The target, a DUF4352 domain-containing protein from a Gammaproteobacteria bacterium: MSRHTMYLIVALSLLSACAIAPKPGNALPAIDIKGIRDLADGPFLLDFLAIKGGTEDRVVLEFETGAPAQRLSRVVLKIHVNNLDEGGETGVIDIYAFTGDGKANAEDFDAGQRIAQVEAPANGAVRVDVTEVFLAAMEAGEKFIGLRLSTATGDRYFFGPIANLPDPTLRKRYGD

The starting design, a helical minibinder of 80 residues: HKKEVEELIEGGKADPFLQAVIGPLLRNGSKISVEDLEEIIDFSKEMLKQTKDEETKSLSKDAIEIAEIVLKKQKKKEAQ

A model of the two together, with the target as the first chain:
Amino acid sequence: MSRHTMYLIVALSLLSACAIAPKPGNALPAIDIKGIRDLADGPFLLDFLAIKGGTEDRVVLEFETGAPAQRLSRVVLKIHVNNLDEGGETGVIDIYAFTGDGKANAEDFDAGQRIAQVEAPANGAVRVDVTEVFLAAMEAGEKFIGLRLSTATGDRYFFGPIANLPDPTLRKRYGD
Amino acid sequence: HKKEVEELIEGGKADPFLQAVIGPLLRNGSKISVEDLEEIIDFSKEMLKQTKDEETKSLSKDAIEIAEIVLKKQKKKEAQ
Repeated sequence: MSRHTMYLIVALSLLSACAIAPKPGNALPAIDIKGIRDLADGPFLLDFLAIKGGTEDRVVLEFETGAPAQRLSRVVLKIHVNNLDEGGETGVIDIYAFTGDGKANAEDFDAGQRIAQVEAPANGAVRVDVTEVFLAAMEAGEKFIGLRLSTATGDRYFFGPIANLPDPTLRKRYGD
Repeated sequence: HKKEVEELIEGGKADPFLQAVIGPLLRNGSKISVEDLEEIIDFSKEMLKQTKDEETKSLSKDAIEIAEIVLKKQKKKEAQ
């Protein structure tokens, strides 16, 4: 690779990493987050967040459940996605929930039960109501909840800083 | 690119290098020239050819696929 091309890659990488969007003030970040790829030799942890059906890329998120649920009225998973191949096709993102342990591990590749399917734009945000499973985890005394993102489609969706997007977060609403 | 790729693999730096390539392709592909994209593709193909590591193979395929999508977009833009 030429020195010019190498310097360009490094410069663009540094600039883009500094441009990570700030989190909204009421967002609950994941305590851990991993991309996982299914390879013949077993699951491989990616350095970036993507889902794709044909290659079985998945994203696993771990959240703290936090304070008592008595005043918690709504919990929404907010996902910012980018489909690089902007053909205009609407994809489907599957969301699974499982009992978390505070770490996103390769063992979580197949974890949980599906709690939602949502249409995803080629580029944009989607919101998924996860109130029921979040409250159930709190009621069970679980300190962590795991969420897993996958898709059955052949499209590849990117999340987080690799695509100049925020990581997926939870938004809690308290209220009467 | 044979020697440069060999050095990255032997140094254990292949996967971090490929991550450093994939990000700019996704975030700033419109700012990358056709010539630089073609060089990224050629370098990534040589990586795919030399590596014995399944993880590095899969990341090399990502870099090639993504760069080719970006290259197609950039060729249309430069033809205008």

Binder helices 2 and 3 lie against the target's N-terminal segment, including its helical Leu8, Ile9 and Leu12. Helices 2 and 4 cover a neighbouring surface formed by target Phe44, Phe48, Leu84, Phe158 and Ile162, alongside Arg37, Asp47 and Arg156. All structures and binding effects here are computed, not measured. Each variant is compared with the template, the best design up to that point, and all substitutions are in the binder.

## Variant 1

Isoleucine 40 to alanine with valine 70 to threonine is predicted to weaken binding. In helix 3, Ile40 packs against target Ile9, whereas alanine only grazes Leu8. Binder Glu4 also loses target Met1. Position 70 makes no lasting contact in either form, so reduced hydrophobic packing at 40 is the likelier cause.

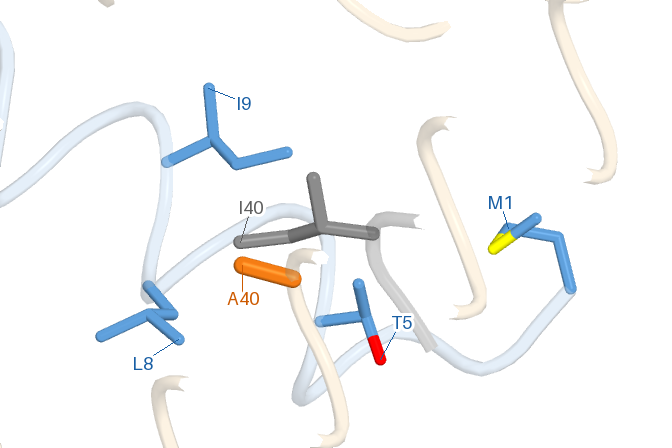
Isoleucine 40 to alanine near target Leu8 and Ile9, with the old side chain gray, the new one orange and target residues blue. Here and below, any dashes link polar atoms that lie close in one sampled model; the text follows the consensus of the predictions, so the two can differ.

## Variant 2

Glutamate 6 to lysine, glycine 23 to asparagine and glutamate 55 to glutamine together score above the template. Gly23 in helix 2 hardly reaches target Ile162, but asparagine hydrogen-bonds to the Asp47 backbone. Gln55 keeps the packing on target Leu39 and Phe44 without placing a charge there, and position 6 stays off the interface. The binder shifts, bringing its Ile22 and Leu26 onto target Phe48. All three substitutions enter the template, their separate contributions unresolved.

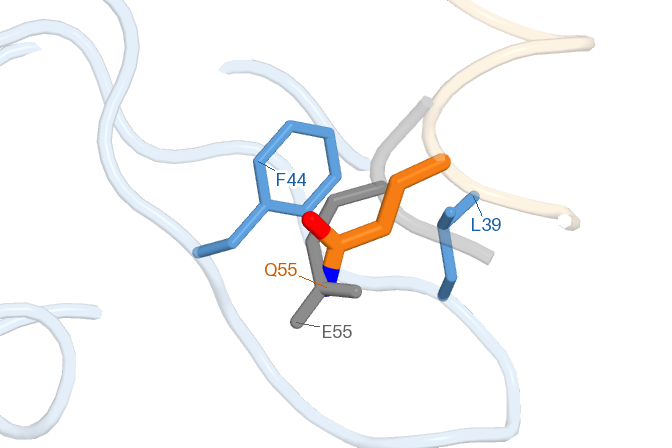
Glutamate 55 to glutamine beside target Leu39 and Phe44.

## Variant 3

Leucine 59 to phenylalanine with glutamate 65 to aspartate scores far below the template. Both lie in helix 4. Phenylalanine packs on target Phe44, Leu46 and Phe48, where leucine makes only light contact, but the shorter Asp65 loses the salt bridge to Arg156. The pose shifts, and binder Gln19 loses its hydrogen bond to the Asp47 backbone. The added packing apparently cannot offset these losses.

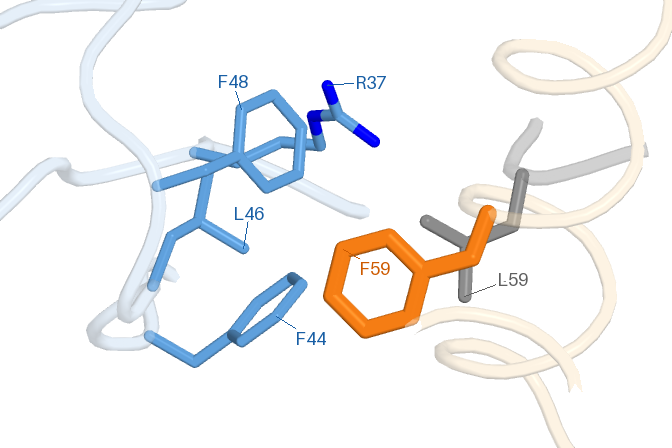
Leucine 59 to phenylalanine among target Arg37, Phe44, Leu46 and Phe48.

## Variant 4

Combining phenylalanine 17 to leucine, leucine 26 to valine and lysine 73 to leucine is predicted to weaken binding greatly. No reliable complex emerges. In the template, Phe17 rests on target Ile9, Leu26 on Phe48 and Phe158, and Lys73 hydrogen-bonds to the Leu84 backbone. Smaller side chains may loosen the packing, and leucine cannot replace lysine as a donor.

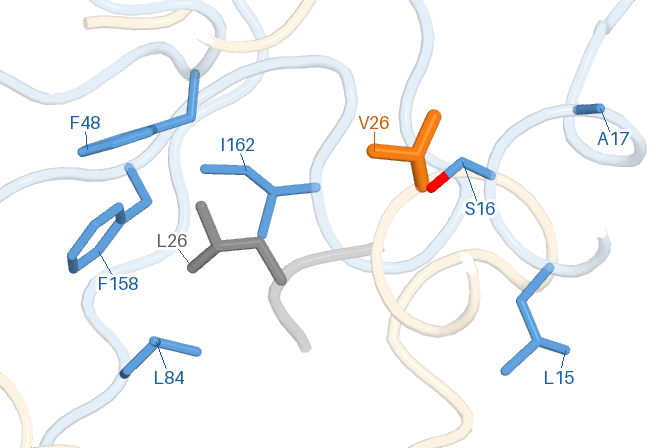
Leucine 26 to valine, laid onto the template's pose, near target Phe48, Leu84, Phe158 and Ile162.

## Variant 5

With leucine 8 to glutamine and glutamate 39 to aspartate, the design scores below the template. Glu39 in helix 3 packs on and hydrogen-bonds to target His4; aspartate, one carbon shorter, holds no contact. Position 8 in helix 1 loses a faint touch on target Met1, and the pose shifts. Lost reach at 39 is one plausible cause.

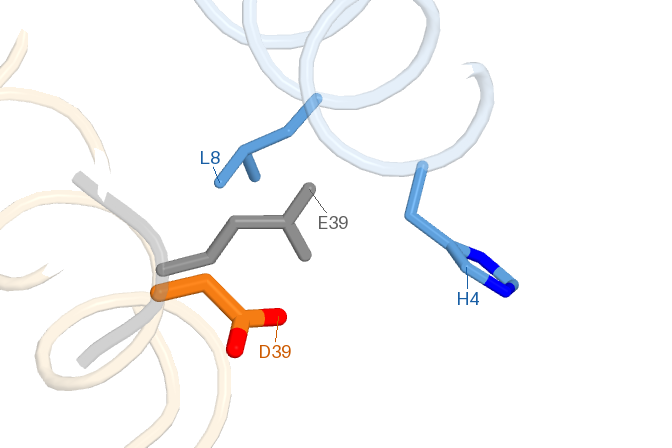
Glutamate 39 to aspartate near target His4 and Leu8.

## Variant 6

Leucine 8 to phenylalanine, phenylalanine 43 to glutamine and lysine 73 to leucine score far below the template. Phe43 in helix 3 packs on target Thr5, while glutamine meets Tyr7 in a shifted pose. Leu73 gives up the hydrogen bond to the Leu84 backbone and merely brushes Glu86. Phe8 has no stable target contact, though it could disturb the binder's own packing.

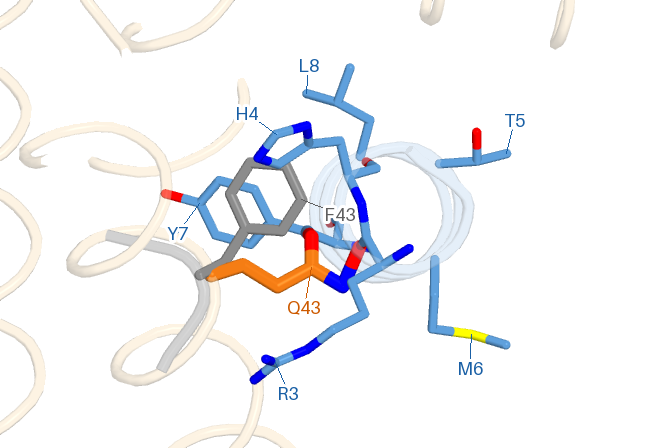
Phenylalanine 43 to glutamine beside target Arg3 through Leu8.

## Variant 7

Isoleucine 40 to phenylalanine with glutamine 55 to glutamate is predicted to weaken binding. Ile40 packs on target Leu8 and Leu12, but the larger ring retains only Leu8. Glu55 keeps the contacts with Leu39 and Phe44 while returning a charge to that nonpolar surface. Binder Leu26 also loses target Phe48. Either substitution could be responsible.

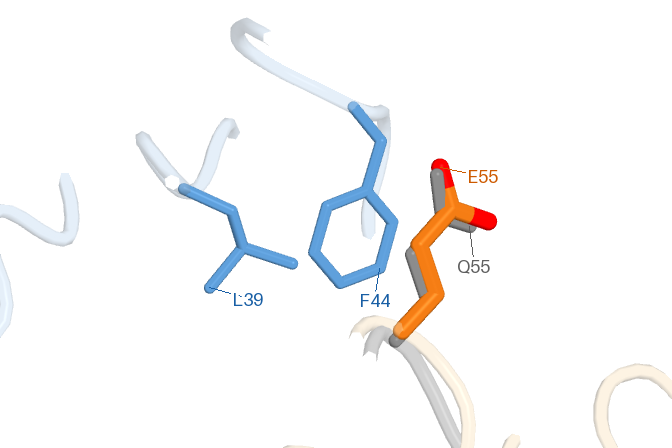
Glutamine 55 to glutamate beside target Leu39 and Phe44.

## Variant 8

Leucine 26 to valine with isoleucine 69 to asparagine scores below the template. In a shifted pose, Val26 keeps target Phe158 and gains Leu84, Ile162 and Ala163, but leaves Phe48. Polar Asn69 in helix 4 loses isoleucine's packing on Leu84, and binder Gln19 releases Leu46 and Asp47. Valine's new neighbours seem not to compensate.

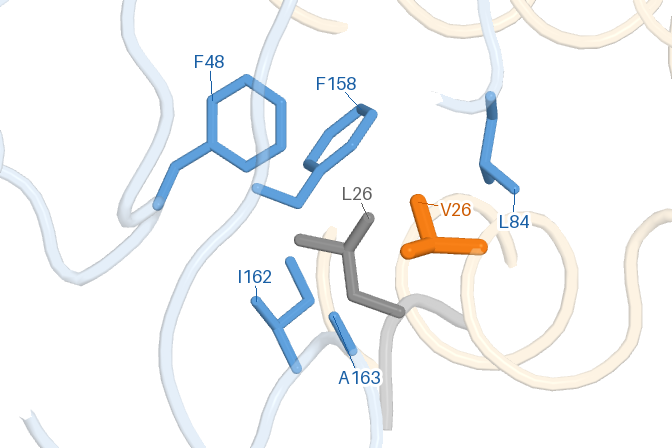
Leucine 26 to valine among target Phe48, Leu84, Phe158, Ile162 and Ala163.

## Variant 9

Glutamine 19 to leucine with phenylalanine 43 to asparagine is predicted to weaken binding sharply. The binder cannot be placed with confidence. Gln19 in helix 2 packs on target Leu46 and Asp47 and hydrogen-bonds to the Asp47 backbone, a bond leucine's side chain cannot form. Asn43 removes the ring that rests on target Thr5, so two separate anchors may be affected.

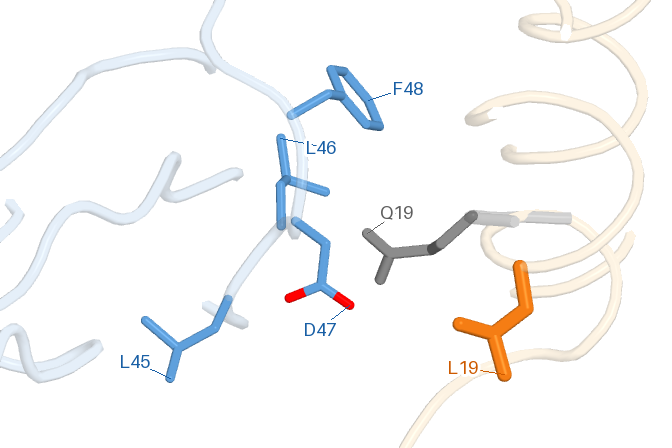
Glutamine 19 to leucine, laid onto the template's pose, near target Leu46, Asp47 and Phe48.

## Variant 10

Leucine 8 to asparagine with aspartate 62 to glutamate scores far below the template. Its position on the target is uncertain. Asp62 in helix 4 forms salt bridges with target Arg37 and Arg156; glutamate preserves the charge but may overshoot them. Leu8 scarcely meets the target, so any cost of asparagine there might lie in the binder's fold.

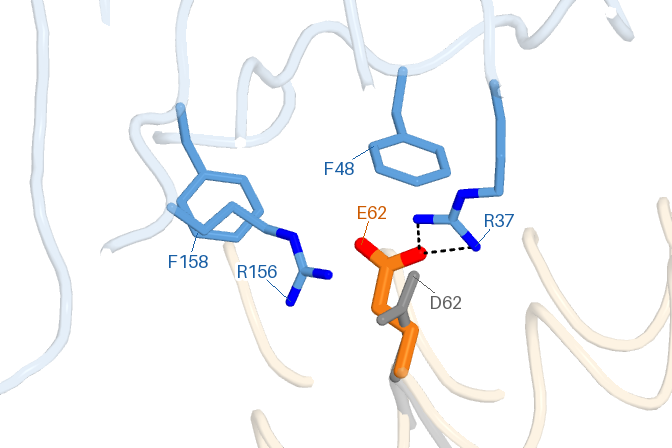
Aspartate 62 to glutamate near target Arg37 and Arg156.

## Variant 11

Together, glutamine 19 to tyrosine, arginine 27 to tryptophan and isoleucine 40 to leucine are predicted to weaken binding. Tyr19 packs on target Phe48 but loses Leu46 and the Asp47 backbone bond. Arg27 in helix 2 rests on Pro161, whereas Trp27 packs on Cys18, Ala163 and Asn164 and hydrogen-bonds to the Pro161 and Ile162 backbone. Leu40 retains Leu8 and Leu12. The pose shifts, and the loss at Asp47 may outweigh tryptophan's gains.

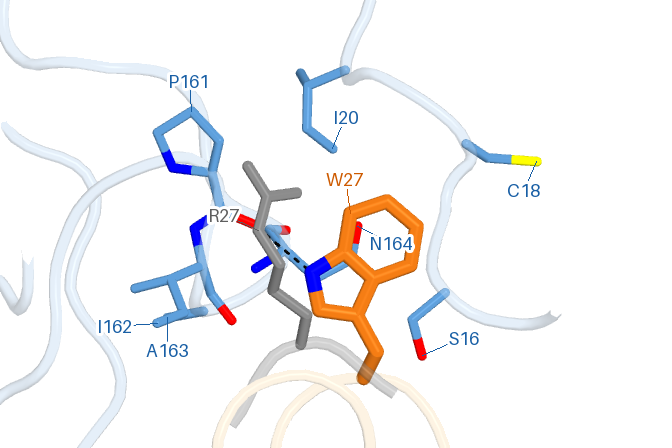
Arginine 27 to tryptophan near target Cys18 and Pro161 through Asn164.

## Variant 12

Glutamine 55 to tyrosine, glutamate 65 to lysine and lysine 73 to histidine score far below the template. No dependable pose is found. Lys65 puts a positive charge where glutamate pairs with target Arg156, which probably causes repulsion. Tyr55 may also crowd Leu39 and Phe44, and His73 may fall short of the Leu84 backbone.

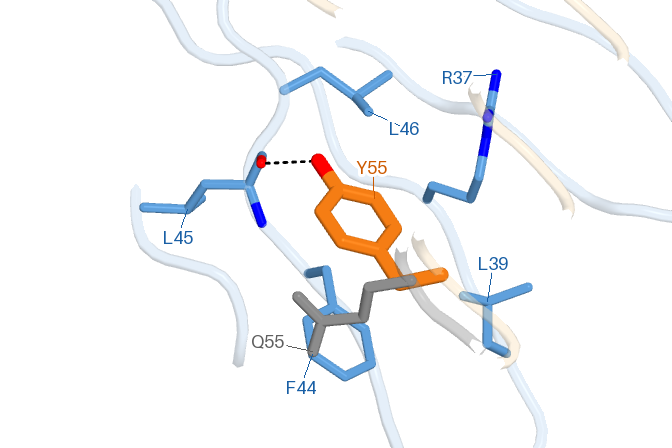
Glutamine 55 to tyrosine near target Arg37, Leu39 and Phe44.

## Variant 13

Aspartate 15 to asparagine with glutamine 19 to histidine is predicted to strengthen binding. His19 trades packing on target Leu46 for Phe48 while preserving the Asp47 backbone bond, suggesting that a compact polar ring suits this spot. Asn15 lightly touches Phe44, where aspartate has no lasting contact. Binder Asn23 gains packing on Ile162, and Arg27 gains hydrogen bonds to the Pro161 and Ile162 backbone. Both substitutions join the template.

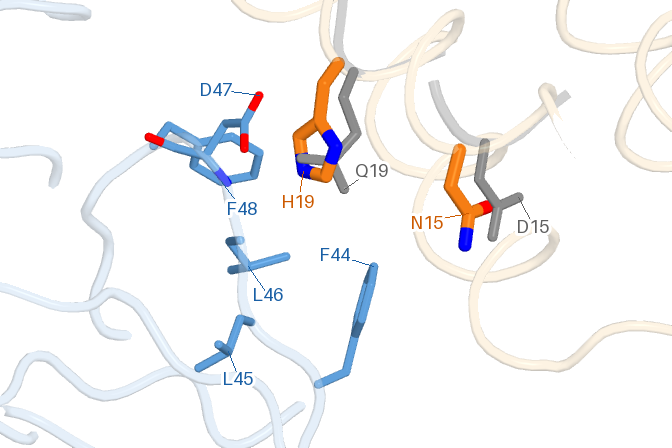
Glutamine 19 to histidine and aspartate 15 to asparagine beside target Phe44 through Phe48.

## Variant 14

Histidine 1 to arginine with isoleucine 69 to lysine scores below the template. Neither residue at position 1 holds a target contact. Lys69 keeps isoleucine's packing on target Leu84 and adds a hydrogen bond to the Asn83 backbone, so the contacts do not explain the decline.

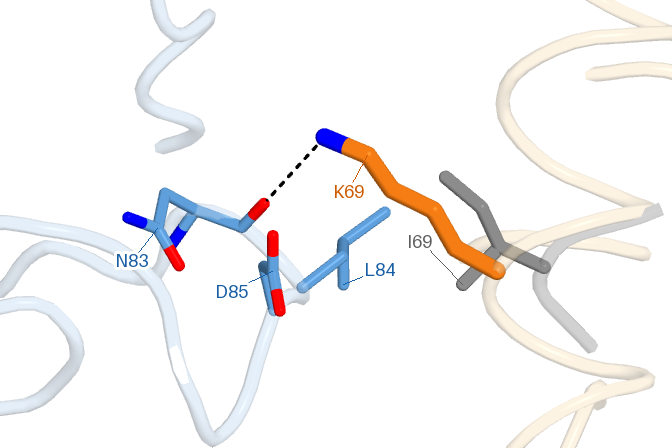
Isoleucine 69 to lysine beside target Asn83, Leu84 and Asp85.

## Variant 15

Alanine 20 to leucine, arginine 27 to methionine and aspartate 62 to glycine are predicted to weaken binding severely. The complex has no credible arrangement. Gly62 removes the carboxylate that pairs with target Arg37 and Arg156 and may destabilize helix 4. Methionine cannot supply arginine's side-chain bond to the Pro161 backbone, and Leu20 adds bulk where alanine just touches target Ser13.

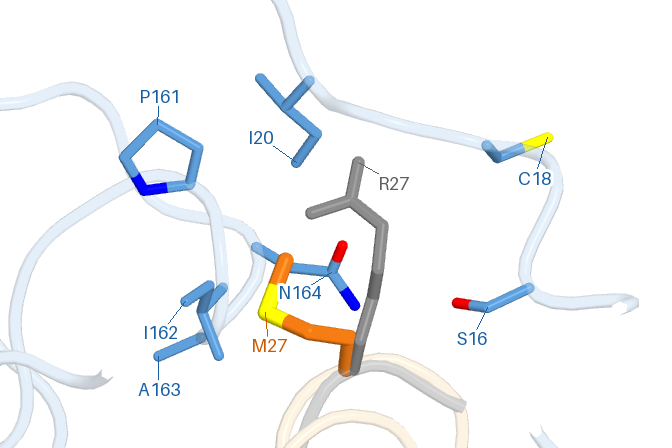
Arginine 27 to methionine, laid onto the template's pose, near target Ser16 and Pro161 through Asn164.

## Variant 16

Glutamate 4 to leucine with leucine 59 to alanine scores far below the template. Again, the binder has no well-defined placement. Leu59 packs on target Phe44, and alanine probably leaves a gap there. Glu4 in helix 1 only skims target Arg3, though losing its charge may contribute.

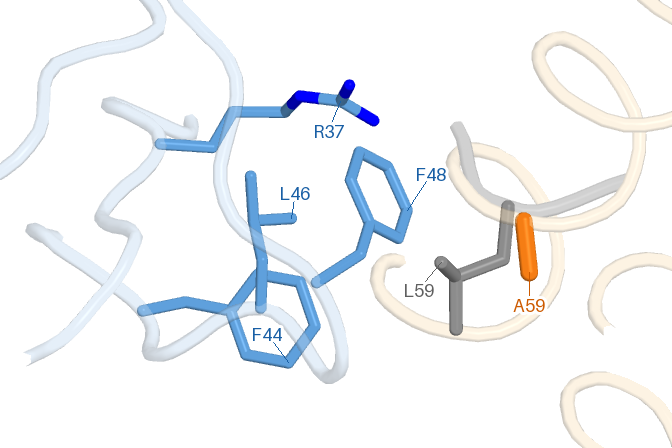
Leucine 59 to alanine near target Phe44, Leu46 and Phe48.

## Variant 17

Proline 24 to alanine with asparagine 28 to tyrosine is predicted to strengthen binding. Neither Pro24 nor Asn28 keeps a steady contact in the template. Ala24 now packs on target Leu12, and Tyr28 covers Leu12, Leu15 and Ser16. The ring plausibly buries this nonpolar helix face, while removing proline may regularize binder helix 2. Binder Glu4 and Phe17 also regain target Met1. Both substitutions are retained.

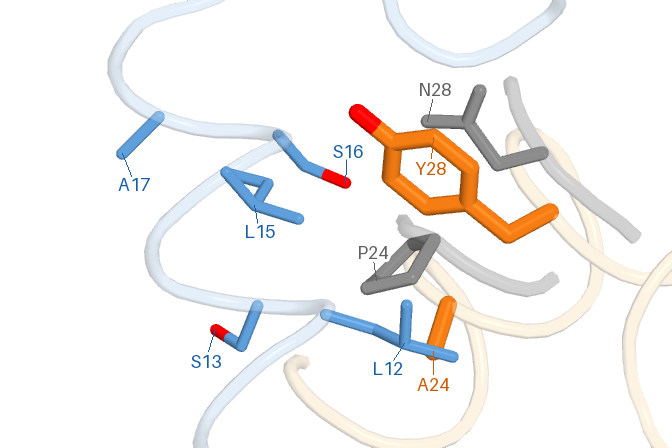
Asparagine 28 to tyrosine and proline 24 to alanine beside target Leu12, Leu15 and Ser16.

## The resulting design and the target's preferences

Variant 17 is the best design overall: HKKEVKELIEGGKANPFLHAVINALLRYGSKISVEDLEEIIDFSKEMLKQTKDEQTKSLSKDAIEIAEIVLKKQKKKEAQ

It carries Lys6, Asn15, His19, Asn23, Ala24, Tyr28 and Gln55, scores far above the starting design, and has a confidently predicted interface.

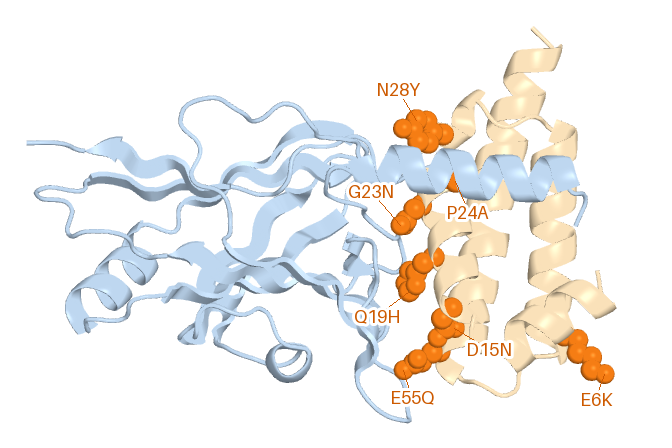
The final complex, with the target pale blue, the binder pale orange and side chains that differ from the start shown as orange spheres.

Because substitutions always come in groups, preferences at single positions are inferences. The predictions favor nonpolar coverage of the target's N-terminal segment by binder Phe17, Ala24, Tyr28, Ile40 and Phe43, with Glu39 long enough to hydrogen-bond there. On the neighbouring surface, they favor Leu26 against target Phe48 and Phe158, Leu59 and neutral Gln55 against Phe44, and Ile69 against Leu84.

The favored polar anchors are binder Asp62 against target Arg37 and Arg156, Glu65 against Arg156, and donors for the target backbone: His19 at Asp47, Arg27 at Pro161 and Lys73 at Leu84. The predictions argue against changing the length or charge of those acids, replacing those donors with nonpolar side chains, shrinking the hydrophobic anchors, or enlarging positions 40 and 59. Binder Leu8 also appears best left alone, despite its minimal contact with the target.